Student: The target is ribosome-binding factor A from Alphaproteobacteria: MNPKGPSQRQLRVGELIKRVLGELLMRGDLHEEPILTRGNVLISEVRPSPDLRHAQVYVAAHGQVETAEAVAALNRMRHQLKGKVARSVRLKFATDLHFAADGSFDEADRIGQLLAGKS

The starting nanobody, numbered sequentially, is: QLQLVESGGGLVQPGGSLRLSCAASGFTISYFDLAWVRQPHGKGLEYIATIRGARGRTYYSDSVKGRFTISRDNAKNTLYLQMNSLKPEDTAMYYCARLDFIGGKDELYKGQGTQVTVSS

Modelled complex:
């Protein structure tokens, strides 16, 4: 166990969540959101919290799909996705998924809010 | 115990270059999102750059894009900011920061900072 960073289990769970979400997107299983079924939406990184109850999920989209639209669609499906991921990863609890866009403007906005939120 | 120690600040002329370092202890930098932020005298904190996760993907604010480069040396557990083409408006206290995702929210832990002054 590395006491200075994420546990081996934390890293493994992050990679498993990424793979499961990627497979769901590639299969087109997410019928309620057609934008998610075209193979144009990617999971670029998954970063679980240390207790594994939450995961930040970074999303990119290409082609005729806007990343913001993909993120919105994923958030509308978060309850269903949480359940599907929990079954595949076999945790005692379902990890809450927090979808965010993966871009420079989005990163600047995210951190800018964090810096201002100390008010 | 978690610690971030910035160094490499100083006085430099406009157009000059400077490399900031941030020595991290108590955690492995490649497992976390790390950032540089700065605070000009009398103003709020301003985002500069991020290096994210194990892959080390980088992001920059528009104000520094093309002039500054964030990087890290995982073997030395050290974060860097290479600053080129420095301008007087780059004068600020520079902090490195670790970004944590706890309880479903981003949290920021920053060091004590290093002063950069760009002046004739």
């Amino acid at each position: 166990m590395n006491p200075k960073g994420p546990s081996q289990r934390q890293l493994r769970v992050g990679e498993l969540i990424k793979r499961v979400l990627g497979e769901l997107l590639m299969r087109g299983d997410l019928h309620e959101e057609p934008i998610l079924t075209r193979g144009n939406v990617l999971i670029s990184e998954v970063r679980p919290s240390p207790d594994l109850r939450h995961a930040q999920v970074y999303v990119a989209a290409h082609g005729q799909v806007e990343t913001a639209e993909a993120v919105a669609a994923l958030n509308r499906m978060r309850h269903q996705l949480k359940g599907k991921v929990a079954r595949s990863v076999r945790l005692k609890f379902a990890t809450d998924l927090h979808f965010a866009a993966d871009g420079s403007f989005d990163e600047a906005d995210r951190i800018g809010q964090l810096l201002a939120g100390k008010s | 115990q978690l610690q971030l120690v910035e160094s490499g600040g100083g006085l430099v002329q406009p157009g000059g270059s400077l490399r900031l370092s941030c020595a991290a202890s108590g955690f492995t930098i490649s497992y976390f999102d790390l950032a540089w932020v700065r605070q000009p005298h009398g103003k709020g904190l301003e985002y500069i750059a991020t290096i994210r996760g194990a892959r080390g993907r980088t992001y920059y604010s528009d104000s520094v894009k093309g002039r500054f480069t964030i990087s890290r040396d995982n073997a030395k557990n050290t974060l860097y900011l290479q600053m080129n083409s420095l301008k007087p408006e780059d004068t600020a206290m520079y902090y490195c920061a670790r970004l944590d995702f706890i309880g479903g929210k981003d949290e920021l832990y920053k060091g004590q900072g290093t002063q950069v002054t760009v002046s004739s």

Tutor: All structures and binding changes here are computed predictions, not laboratory measurements.

Student: With isoleucine in place of the binder's Arg52 and tryptophan in place of Tyr59, does predicted affinity fall?

Tutor: Yes, sharply. Arg52 lies against target Glu45 and Tyr58 and forms salt bridges with target Asp102 and Glu107, while Tyr59 hydrogen-bonds to that same aspartate. The variant has no reliable placement, perhaps because this acidic patch loses both partners.

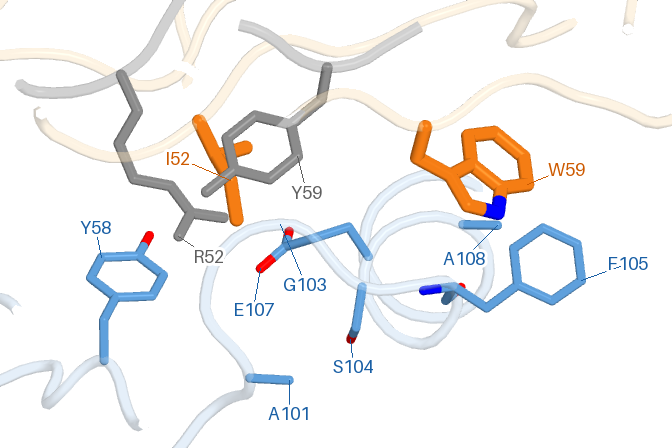
Isoleucine and tryptophan in place of Arg52 and Tyr59, near target Tyr58 and Glu107, with old side chains gray, new ones orange and target residues blue. These views use one predicted model apiece and draw its polar contacts as dashes; the text goes by what most predictions agree on, which may be fewer bonds.

Student: Would methionine in place of both Phe32 and Arg52 improve on the parent?

Tutor: No, a large predicted setback, with no dependable pose. Phe32 rests on target Gly5 in the parent. Methionine is long but cannot form arginine's salt bridges, a plausible cause, though either swap could contribute.

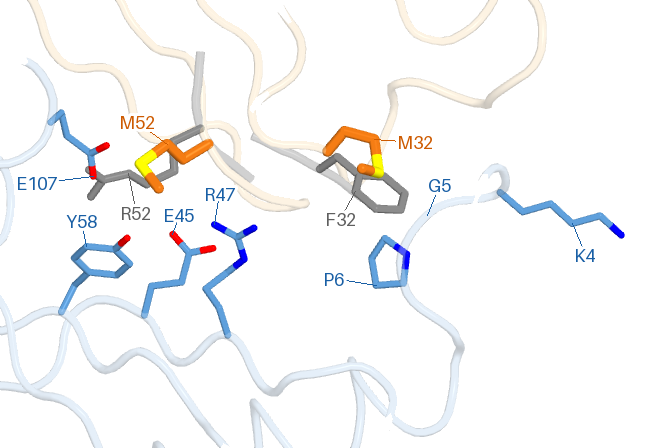
Methionine in place of Phe32 and Arg52, near target Gly5, Glu45 and Tyr58.

Student: Is tyrosine in place of both Thr50 and the binder's Glu107 a help, a hindrance or neither?

Tutor: A predicted hindrance. Thr50 hydrogen-bonds to the target's Glu107, while the binder's Glu107 only grazes target Leu114. A bulky ring may not fit in threonine's space, but the variant's pose is too uncertain to tell.

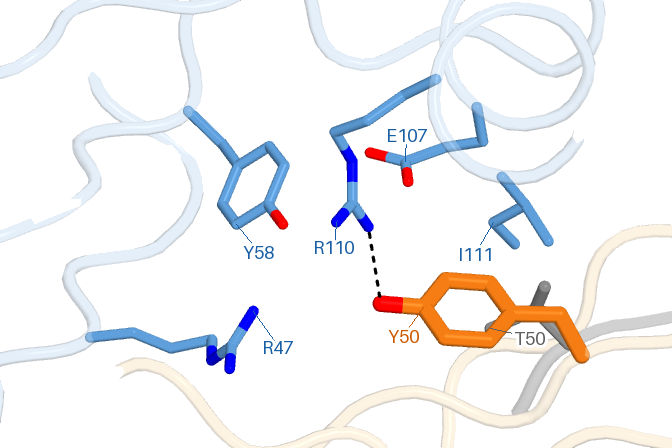
Tyrosine in place of Thr50, near target Glu107 and Ile111.

Student: How does a variant with tyrosine in place of Phe32 and lysine in place of both Asp33 and Thr58 rank?

Tutor: Far above the parent in predicted binding, so it becomes the new parent. Asp33's salt bridge to target Arg47 goes, but Lys33 pairs with target Glu107 and hydrogen-bonds to target Tyr58, despite the target's nearby Arg47 and Arg110. Binder Asp106 now pairs with Arg47, and binder Leu99 makes a backbone hydrogen bond to it. The ring at 32 shifts from target Gly5 to Pro6, and Lys58 makes no lasting contact. The rearranged charge pairs may explain the gain, though no swap is isolated.

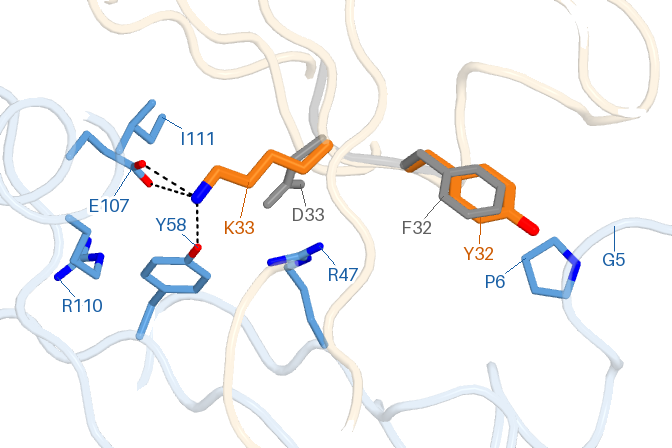
Lysine in place of Asp33 and tyrosine in place of Phe32, near target Pro6, Arg47, Tyr58 and Glu107.

Student: Do glycine in place of Tyr31 and valine in place of Tyr32 make a better or a worse binder?

Tutor: A better one, as modelled, and this is now the parent. Both tyrosines lean on target Pro6, with Tyr31 also reaching target Leu11, whereas their replacements only brush Pro6. Binder Phe27 settles against target Lys4, but the contacts don't clearly explain the gain.

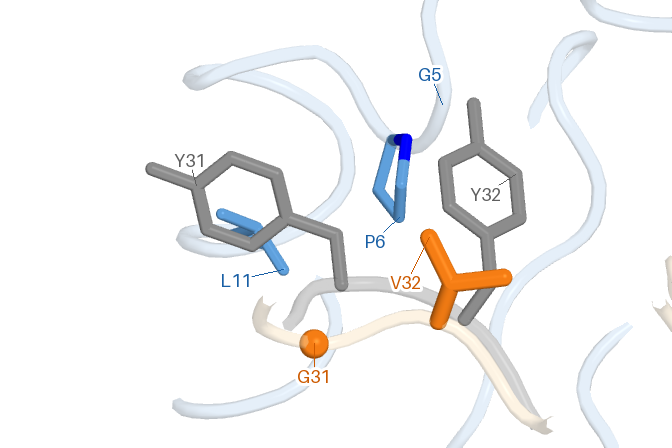
Glycine and valine in place of Tyr31 and Tyr32, near target Pro6 and Leu11.

Student: Does serine in place of Val32, with aspartate in place of Lys33, cost affinity?

Tutor: Yes, predicted affinity drops. Serine, like valine, hardly meets target Pro6. Asp33 pairs with target Arg47 but gives up lysine's bonds to target Tyr58 and Glu107. It also sits near target Glu45, which may repel it.

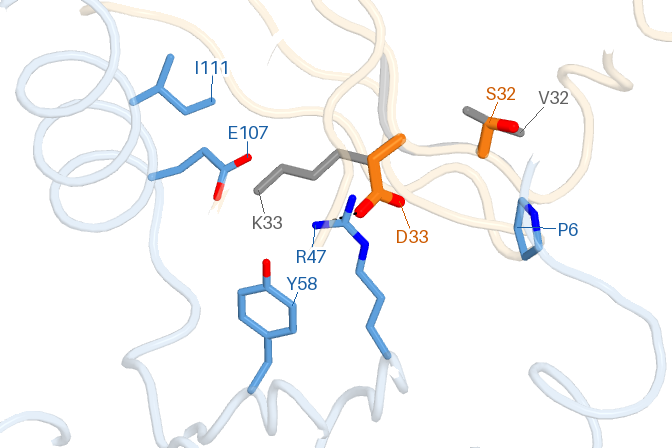
Serine in place of Val32 and aspartate in place of Lys33, near target Pro6, Arg47 and Glu107.

Student: Would aspartate in place of Leu99, leucine in place of Gly104 and tryptophan in place of Tyr109 be an improvement?

Tutor: No, a severe predicted setback, without a trustworthy pose. In the parent, Leu99 makes its backbone bond to target Arg47, Gly104 skims target His54 and His98, and Tyr109 rests on target Met1. Burying a charge or adding bulk could each be responsible.

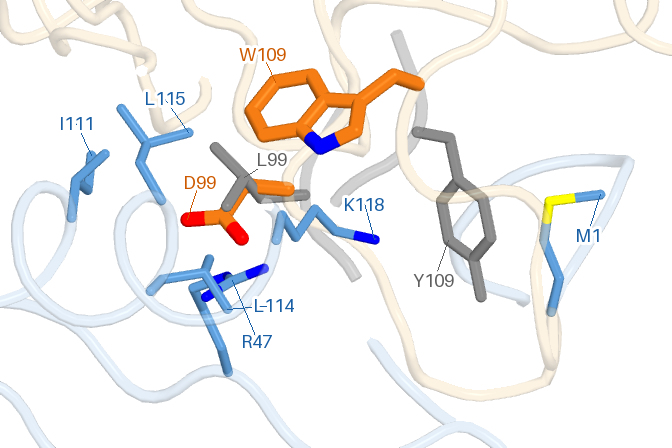
Aspartate and tryptophan in place of Leu99 and Tyr109, overlaid on the parent's pose near target Met1, Arg47 and Ile111.

Student: What is your verdict on asparagine in place of both Phe27 and Arg52, plus phenylalanine in place of Gly103?

Tutor: A major predicted hindrance, and the binder cannot be placed reliably. The swaps remove the ring on target Lys4 and the arginine bridging target Glu45 and Asp102, while enlarging a residue beside target His54. The lost arginine is a likely contributor.

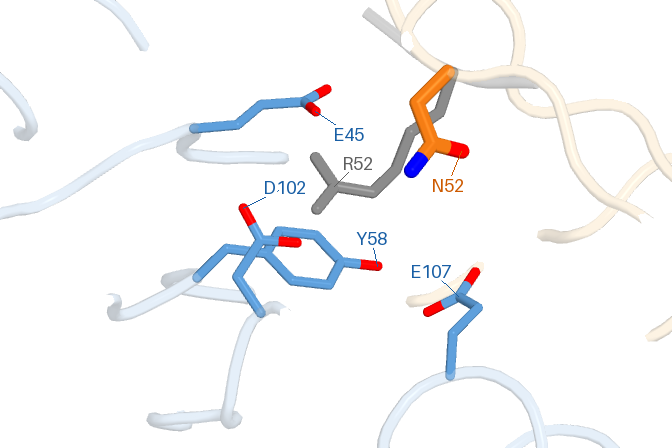
Asparagine in place of Arg52, overlaid on the parent's pose near target Glu45, Tyr58 and Asp102.

Student: Where does glutamate in place of Thr28, with leucine in place of Ile102, rank?

Tutor: Level with the parent in predicted binding, so neither swap is kept. Position 28 still just grazes target Lys4. Leu102 sits more closely on target Pro50, and binder Arg98 meets target Pro3, without evident benefit.

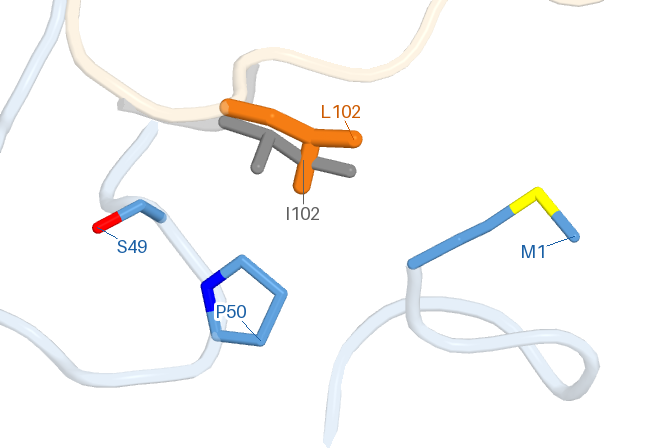
Leucine in place of Ile102, near target Met1, Ser49 and Pro50.

Student: Is the binder better or worse with threonine in place of both Leu99 and Ile102, and aspartate in place of Gly103?

Tutor: Worse, by prediction. Thr99 keeps the backbone bond to target Arg47, and position 102 remains marginal. Asp103 lands near target Asp51, so repulsion may outweigh the contacts gained elsewhere.

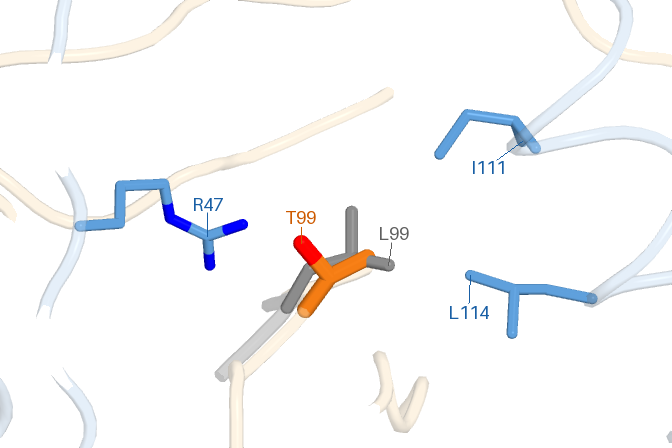
Threonine in place of Leu99, near target Arg47, Ile111 and Leu114.

Student: Is affinity lost with aspartate in place of Lys33, lysine in place of Arg57 and threonine in place of Lys58?

Tutor: Yes, computed affinity falls. Lys57 preserves the salt bridge to target Asp102, and binder position 58 still has no stable contact. That points to Asp33, which again pairs with target Arg47 but lacks the bonds to target Tyr58 and Glu107. Binder Leu99's backbone bond also goes.

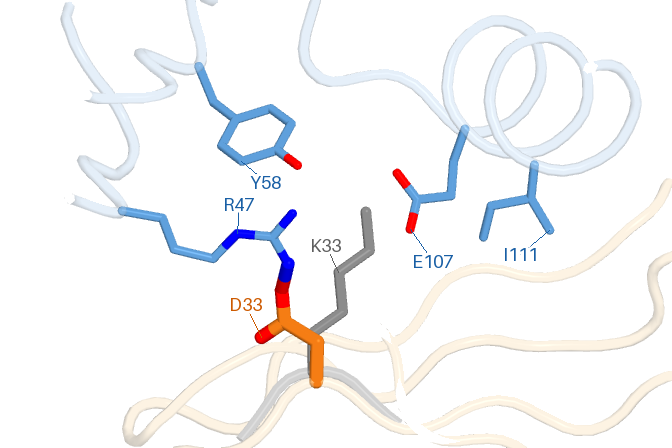
Aspartate in place of Lys33, near target Arg47, Tyr58 and Glu107.

Student: Would phenylalanine in place of Tyr59 and histidine in place of Phe101 improve the parent?

Tutor: No, a large predicted setback. Lacking the hydroxyl, Phe59 loses the hydrogen bond to target Asp102, and it no longer touches target Ser104. The smaller, more polar His101 stays on target His54, Ala55 and Gln56 but trades target His98 for Ser49. Either change could matter.

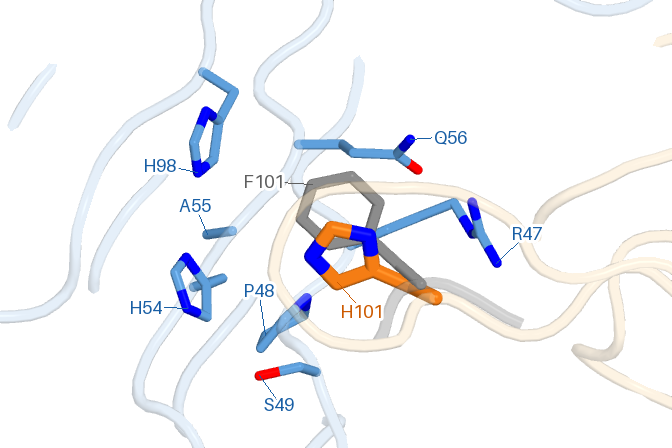
Histidine in place of Phe101, near target Ser49, His54, Gln56 and His98.

Student: Do leucine in place of Gly26 and tyrosine in place of Arg52 help or hinder?

Tutor: They hinder predicted binding. Position 26 only skims the target's N-terminus either way. Tyr52 still lies against target Glu45 and Tyr58 but loses the salt bridges to target Glu45 and Asp102, suggesting that packing cannot substitute for charge here.

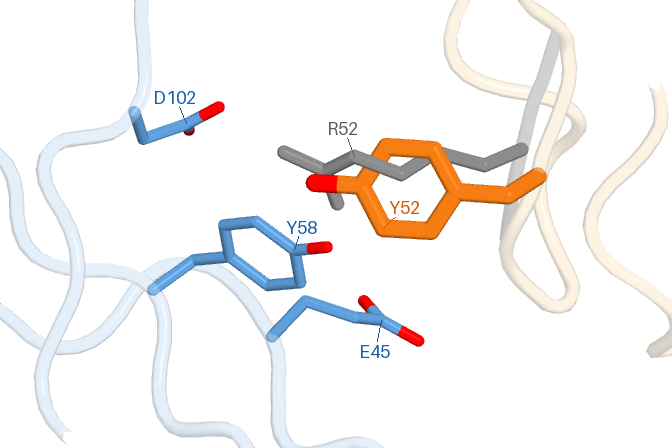
Tyrosine in place of Arg52, near target Glu45, Tyr58 and Asp102.

Student: How does alanine in place of Lys33, with glutamine in place of the binder's Glu107, rank?

Tutor: About level in predicted binding, so the parent stays. Gln107 just reaches target Leu114. Ala33 loses lysine's bonds and scarcely touches target Arg47, while binder Thr50 regains its hydrogen bond to target Glu107. Avoiding aspartate at 33 may therefore matter more than having lysine.

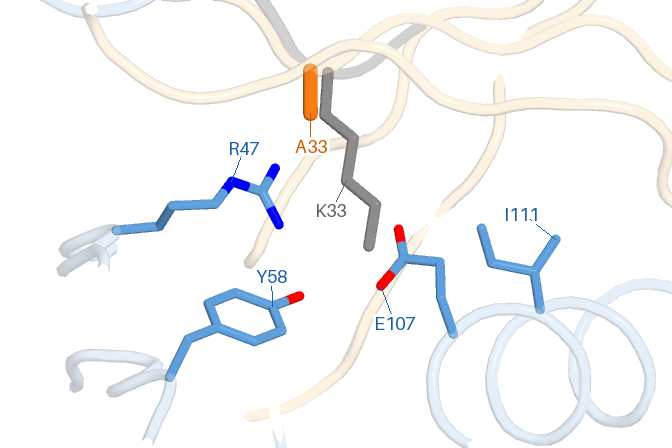
Alanine in place of Lys33, near target Arg47, Tyr58 and Glu107.

Student: Do glycine in place of Arg55 and glutamate in place of both Lys105 and Asp106 give a better or a worse binder?

Tutor: Neither; modelled binding is comparable, and the parent stands. Positions 55 and 105 make no persistent contact before or after. Glu106 keeps the negative charge and the salt bridge to target Arg47, and also reaches target Gln56.

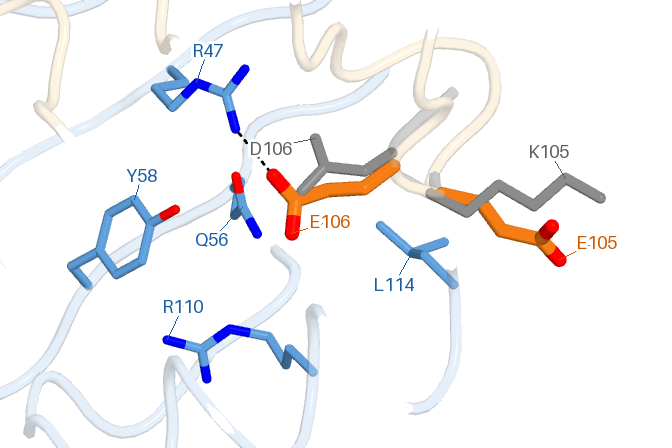
Glutamate in place of Lys105 and Asp106, with target Arg47 and Gln56.

Student: With isoleucine in place of Gly53, leucine in place of Gly103 and alanine in place of Gly104, does affinity fall?

Tutor: Yes, predicted affinity falls steeply, and no convincing pose emerges. Gly53 lightly touches target Glu45, and the other two glycines brush target His54. Side chains may crowd these spots or restrict backbone shapes that glycine allows, but the contacts don't settle it.

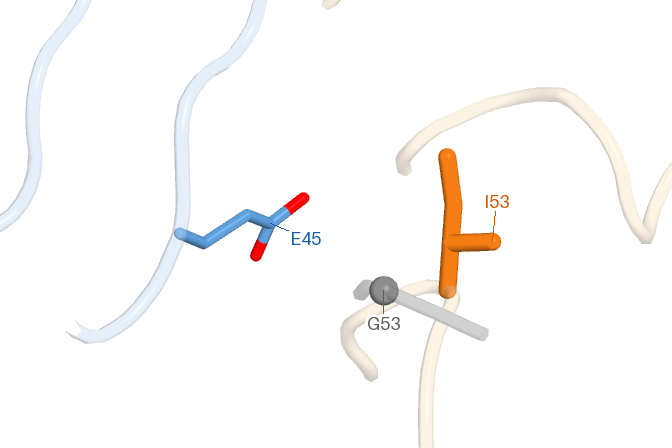
Isoleucine in place of Gly53, overlaid on the parent's pose near target Glu45.

Student: Which design is best overall?

Tutor: The one carrying Gly31, Val32, Lys33 and Lys58, predicted to bind far better than the start: QLQLVESGGGLVQPGGSLRLSCAASGFTISGVKLAWVRQPHGKGLEYIATIRGARGRKYYSDSVKGRFTISRDNAKNTLYLQMNSLKPEDTAMYYCARLDFIGGKDELYKGQGTQVTVSS

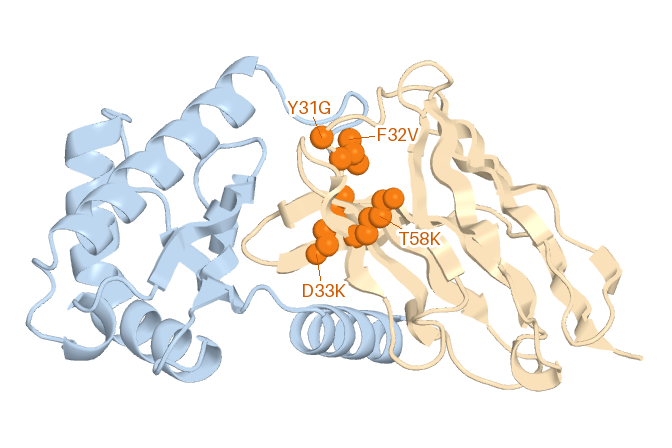
The final complex, with the target pale blue, the binder pale orange and side chains that differ from the start as orange spheres.

Student: What does this target want from a binder?

Tutor: The predictions favor positive charges and hydrogen-bond donors facing the target's acidic Glu45, Asp102 and Glu107: arginine at binder position 52, a basic residue at 57, tyrosine at 59, and lysine at 33, where alanine also seems tolerated. Target Arg47 pairs with either acidic side chain at binder position 106.

For packing, they favor binder Phe101 on the target strands around His54 and His98. The binder's Val37, Leu45, Tyr47 and Leu108 cover the target helix bearing Ile111, Leu114 and Leu115, although no variant tests them. Smaller residues are preferred to tyrosines at binder positions 31 and 32.

They disfavor replacing Arg52, putting aspartate at 33, 99 or 103, and adding bulk at 50 or at glycines 53, 103 and 104. Because the swaps come in groups, each of these preferences remains an inference.